The target is a Nudix hydrolase domain-containing protein from Chloroflexota, or possibly one domain of it.

Target sequence: MNQQGSGTGPLSKGSSSRGTGPLSVLRKTHVVTCFLMRTDERPARILLARRSQRVGSYNGAWAGISGFVEEGMTPLEQAYTEIQEETGLNRDQLRLLKTGAVVQHVDEALGRHFFIHPFLFEVVPPFTIQPDWEATEMRWIVPDELTRFETVPKLPEVYQSALHGEPA

Its site combines an acidic patch (E82, E85 and E86 on a helix, D132 and E134 in a loop) with the aromatic F68 and W133 and the basic R27, R54 and R112. The binder, a 71-residue miniprotein, meets it mainly through helices 1 and 3.

Starting binder: MPREITDEDIDEFVRLAREEAYRAAARGLWSAADRDAAYDAVISRMGRPPSPDAERQFRRHFRKTWYFYRR

The two are predicted to dock like this:
Amino acid sequence: MNQQGSGTGPLSKGSSSRGTGPLSVLRKTHVVTCFLMRTDERPARILLARRSQRVGSYNGAWAGISGFVEEGMTPLEQAYTEIQEETGLNRDQLRLLKTGAVVQHVDEALGRHFFIHPFLFEVVPPFTIQPDWEATEMRWIVPDELTRFETVPKLPEVYQSALHGEPA
Amino acid sequence: MPREITDEDIDEFVRLAREEAYRAAARGLWSAADRDAAYDAVISRMGRPPSPDAERQFRRHFRKTWYFYRR
């Protein structure tokens, strides 16, 4: 119904194409984004990782712990998988605090309509982060500092969604 | 402690992973078994990772590369 290719409108016929292509032709792509929070120091800090030049997209940008939701996985199952793989933290070192509402992002250059599933986890001491070579740097930041980083699209909005999400 | 893998090893793996994932995608091979076979093809070409930690990192990168070409 919303895909009327030729509708005439009050502002006349031009309003049907205001930079919005048909979303149904973009690849729907579900990803998780996990914010790991440590609260053993004040103020509480979240973990960001800088994407290397070796990853498939958004090279050099800062992100939370993230990845594609794989076939057969729920977003939460994928979240635990990505955290373990990118940081070495196991499920018993994590406490799910919040599940955020999905944030959408269209990237026409990649041909993808992203559905970003946000999660907020507390990291339970004692822990040691074991980063891998896909990230060039990891940094614990105060969340207010997020806007100072060159991030993947929508990262501050995704953080707010996680922060205000449903309690576990 | 530093790992034995070098930046050259990593760059070779990244290149081969892209090749094998792209080849599988072009052939319509999408299953987890197809992914594992494609990973094995990479390892056959360059050799096994020198440690379990290196292998875990290579498998993780391959999986992300694989899903980048899916759909």

All structures and binding outcomes here come from computed models of the complex, not from measurements. Each trial alters the best design so far, called the parent sequence, and is compared with it.

Trial 1 makes D7G, which ranks worse. In binder helix 1, D7 forms a salt bridge with target R54, whereas the glycine variant cannot be placed reliably. Glycine removes the charge and tends to loosen helices, and either effect could contribute.

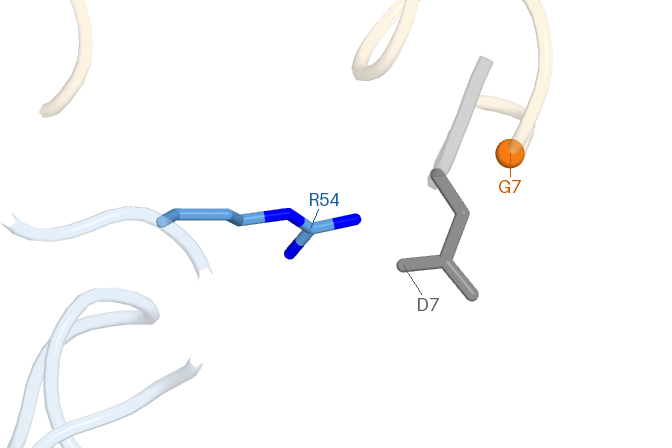
D7G overlaid on the parent pose near target R54, with the old side chain gray, the new residue orange and target residues blue. Dashes in these pictures mark polar contacts in a single prediction; a bond that most other predictions lack is treated as absent in the text.

Trial 2, R60H, is predicted to bind more tightly. From helix 3, arginine forms salt bridges with target E86, D132 and E134. Histidine gives these up but stays against target E85 and E86 and hydrogen-bonds to E85, while binder F68 gains contact with target L110. A compact polar ring may fit here better than a long cation. R60H enters the parent sequence.

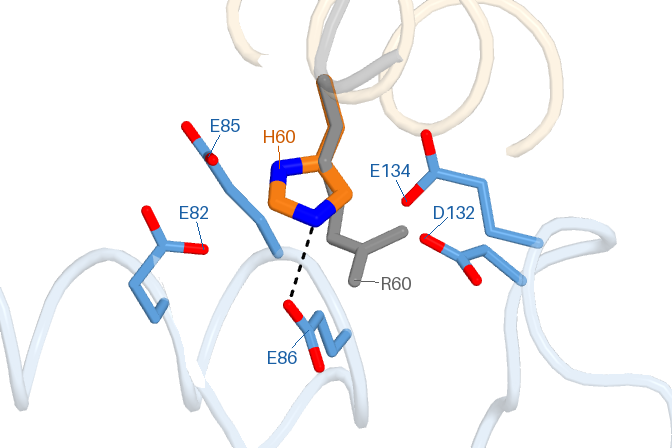
R60H, with the old binder overlaid on the new pose, among target E82, E85, E86, D132 and E134.

In trial 3, the calculation disfavors I10L. The helix 1 isoleucine rests against target R54 and W133, but leucine yields no dependable pose. Since the two are equally large and similarly hydrophobic, the position of the branch probably matters.

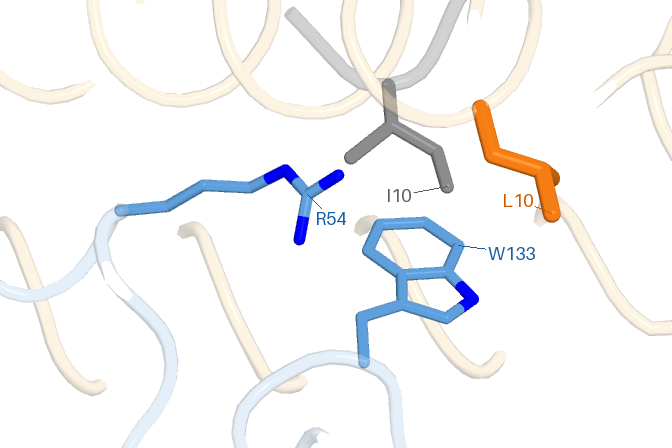
I10L beside target R54 and W133.

R18L, in trial 4, ranks worse. This helix 1 arginine only grazes target R54 and V55, and leucine makes no lasting contact. Elsewhere, binder F68 leaves target L110, and binder R71 approaches the similarly charged target R27. The cost may therefore be indirect.

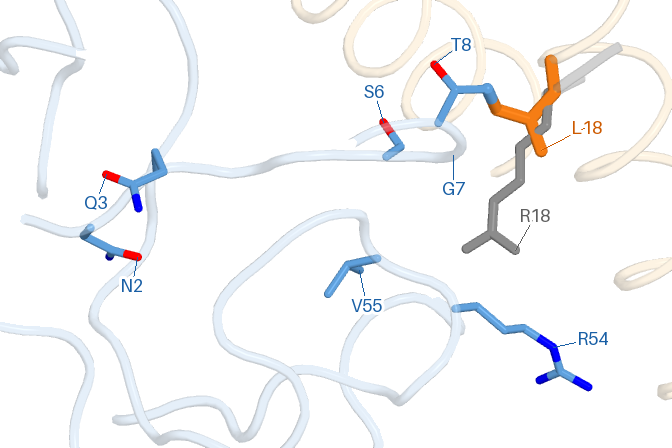
R18L with target R54, V55 and residues near the target's N-terminus.

Trial 5 introduces R63K and leaves the ranking about unchanged. Lysine preserves the salt bridge from helix 3 to target E70 and also lies against that residue, suggesting that either cation serves. The parent sequence keeps R63.

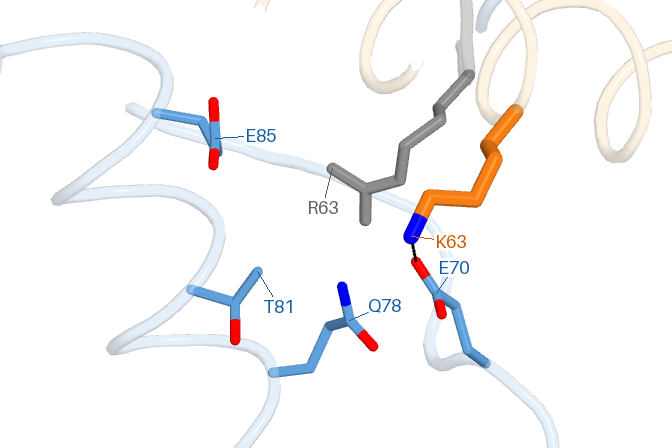
R63K with target E70, Q78, T81 and E85.

In trial 6, R70V is favored by the calculation. At the end of helix 3, arginine pairs with target E71 but also sits near the positive target R27. Valine has no persistent target contact. However, binder R71 takes over the salt bridge, and binder Y67 gains hydrogen bonds with target E71 and R112, although binder Q57 loses its packing against target D132. Relief of charge repulsion is a plausible explanation, and R70V is carried forward.

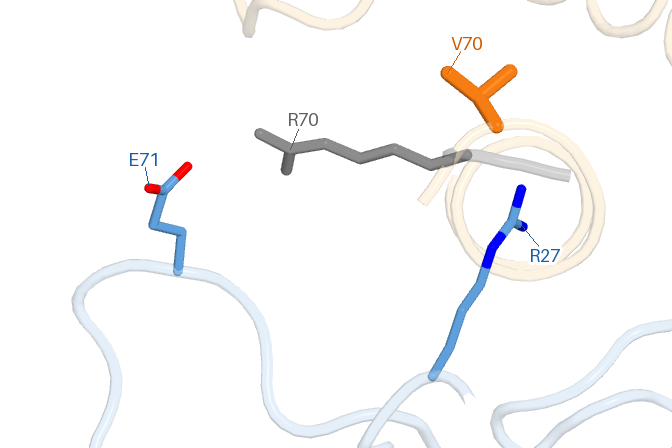
R70V near target R27 and E71.

Trial 7, H60K, is predicted to bind more weakly. In the current parent sequence, histidine hydrogen-bonds to target E82 and lies against E85 and E86. Lysine keeps the E85 contact and forms salt bridges with target D132 and E134, as arginine did. Binder R63 replaces binder R56 in pairing with target E85, and binder K64 loses a hydrogen bond to the backbone of target S66. Both long cations rank below histidine, so fit seems to outweigh charge at this position.

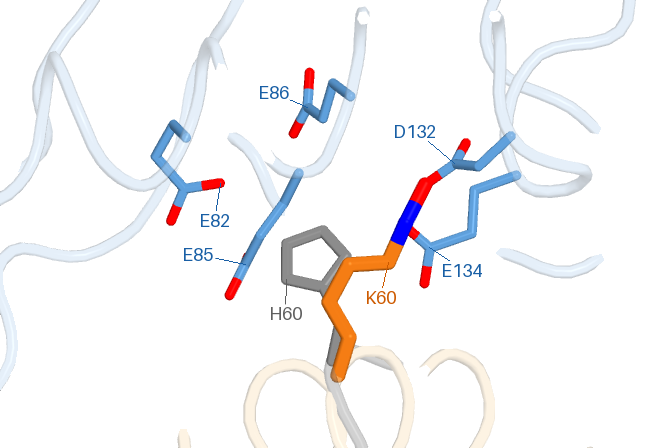
H60K among target E82, E85, E86, D132 and E134.

With Q57I, trial 8 ranks far worse. The helix 3 glutamine both touches target W133 and hydrogen-bonds to it, while the variant has no trustworthy placement. Isoleucine cannot make that side-chain bond, and its branching near the backbone may also fit poorly.

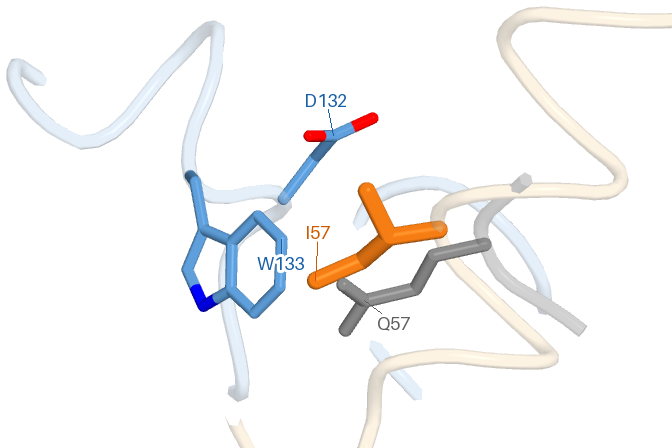
Q57I beside target D132 and W133.

Trial 9 makes Y67I, which ranks better. The helix 3 tyrosine lies across target F68 and E70 and hydrogen-bonds to the backbone of target E71. Isoleucine retains just the packing against target F68 and the bond from its own backbone to target R112. Binder R63 now settles against target E70, while binder K64 loses its bond to target S66. A smaller hydrophobic group may cover the aromatic ring adequately while leaving room for binder R63. Y67I joins the parent sequence.

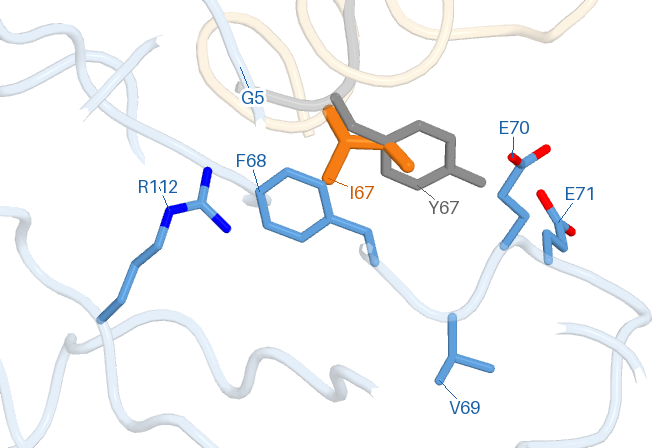
Y67I with target F68, V69, E70, E71 and R112.

The calculation strongly disfavors D11W in trial 10. Aspartate in helix 1 forms a salt bridge with target R54, whereas tryptophan leans on target Q53 and R54. Its broad surface apparently cannot make up for the lost charge pairing.

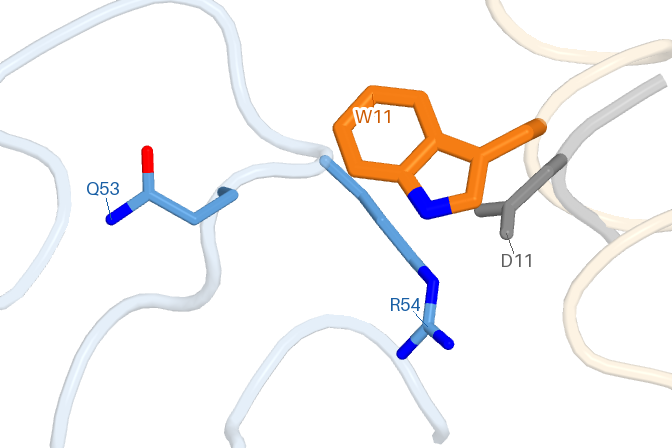
D11W beside target Q53 and R54.

In trial 11, R71W ranks far worse. The binder's terminal residue hydrogen-bonds through its backbone to target R27. Tryptophan keeps that bond, adds another to target R112 and touches target G9. Yet the binder moves, losing the packing of its Q57 against target W133 and its R63 against target E70. The local gains seem to come at the expense of the main interface.

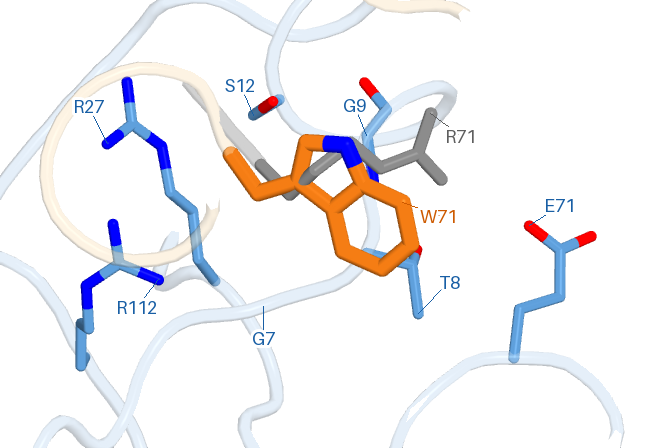
R71W with target G9, R27, E71 and R112.

Q57M, the substitution in trial 12, is predicted to bind much more weakly. Methionine still touches target W133, but the hydrogen bond disappears and the binder changes position. Together with Q57I, this suggests that glutamine's polar amide matters beyond simple packing.

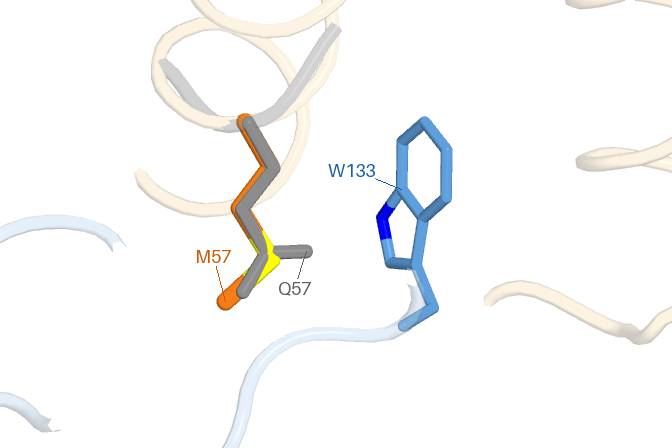
Q57M beside target W133.

Trial 13 introduces H61E, and the design ranks far worse. The helix 3 histidine sits against target W133 and E134 and hydrogen-bonds to the latter. No convincing pose emerges for glutamate, whose negative charge would probably be repelled by the acidic patch.

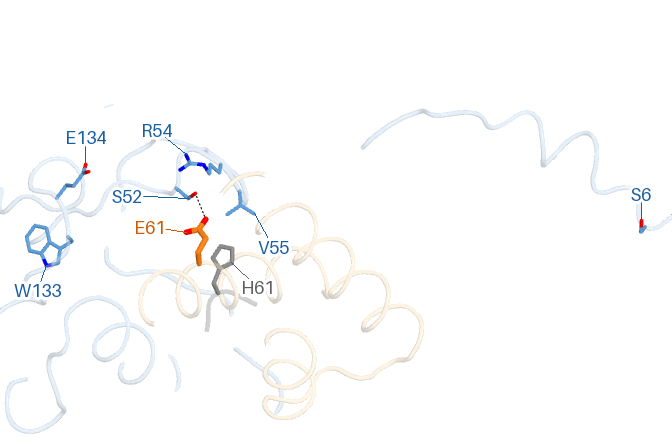
H61E with target R54, V55, W133 and E134.

Y69M is disfavored in trial 14. Neither side chain at this helix 3 position contacts the target consistently. Even so, the binder shifts: its R18 gains a hydrogen bond to the backbone of target R54, and its R63 stops packing against target E70. Direct contacts at the substituted position do not explain the result.

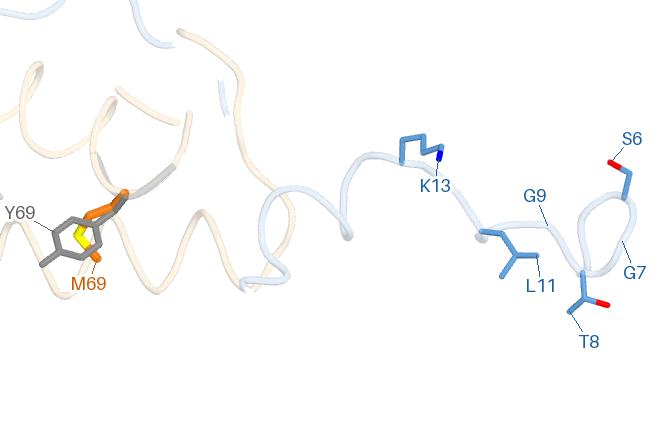
Y69M near target S6, G7, T8, G9, L11 and K13.

For trial 15, H61M, the prediction is much weaker binding. Methionine retains histidine's contact with target W133 but not its bond to target E134. In the altered pose, binder K64 and I67 gain packing against target E134 and E70, respectively. Meanwhile, target W133 loses contact with binder V14 and F58, along with its hydrogen bond to binder Q57. Histidine may suit this spot because it combines a flat ring with a hydrogen-bond donor, which neither replacement offers.

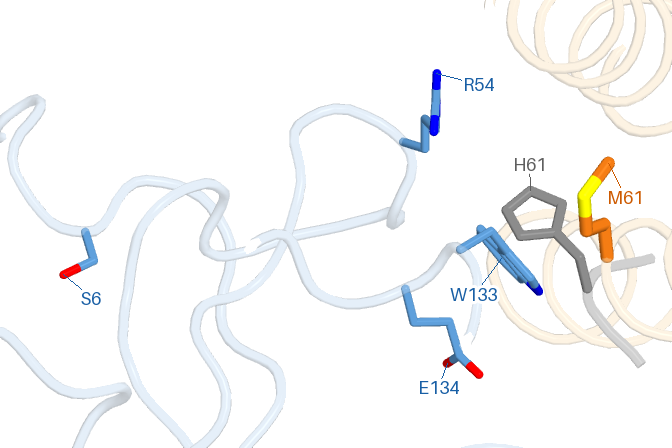
H61M with target S6, R54, W133 and E134.

Trial 16, Y69P, ranks far worse. Tyrosine has no stable target contact to lose, yet the proline variant cannot be positioned with confidence. Proline lacks a backbone amide hydrogen and may distort the end of helix 3, where binder I67 and F68 bond to target R112. Since methionine also ranks lower, tyrosine may help support the binder's own shape.

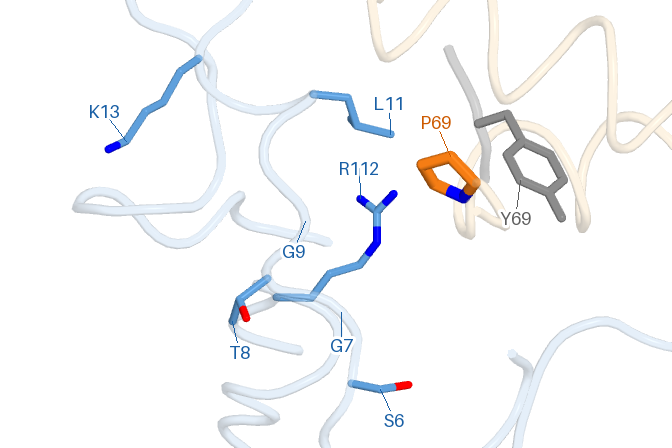
Y69P near target S6, G7, T8, G9, L11, K13 and R112.

The best design overall comes from trial 9 and carries R60H/Y67I/R70V. It ranks far better than the start, and its interface is predicted with confidence.

Final binder: MPREITDEDIDEFVRLAREEAYRAAARGLWSAADRDAAYDAVISRMGRPPSPDAERQFRHHFRKTWIFYVR

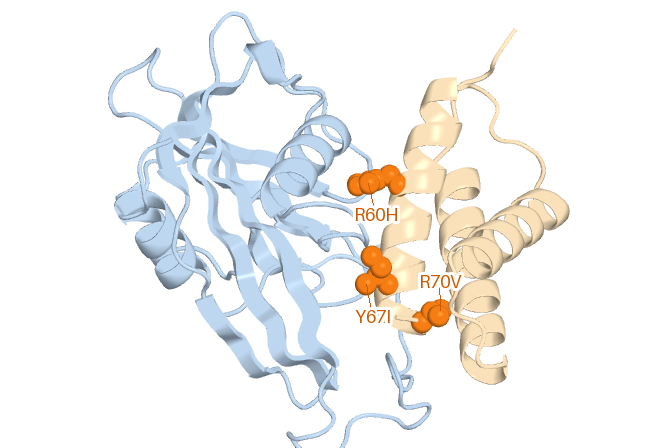
The final complex, with the target pale blue, the binder pale orange and the R60H/Y67I/R70V side chains as orange spheres.

The predictions favor a binder that grips target R54 and W133 with both charge and shape. On helix 1, that means acidic D7 and D11 for the arginine, and branched hydrophobic I10 and V14 against both residues. On helix 3, F58 adds aromatic packing against target W133, while Q57 and H61 combine packing with hydrogen bonds to target W133 and E134, respectively. Every replacement tried for Q57 or H61 is strongly disfavored.

At the acidic patch, the modelled binder pairs its K64 with target E82, E86 and E134 and its R56 with target E85, though neither position is varied here. Binder position 60 favors histidine over a long cation, while position 63 accepts arginine or lysine opposite target E70. Binder I67 and F68 provide hydrophobic cover for target F68 and backbone bonds to target R112, and neutral valine is preferred to arginine at binder position 70.

The calculations argue against positive charge close to target R27, an acid facing target E134, tryptophan at binder positions 11 and 71, and glycine or proline at the helical positions tried. They also favor keeping binder R18 and Y69, which shows that a residue with little direct contact is not necessarily free to change.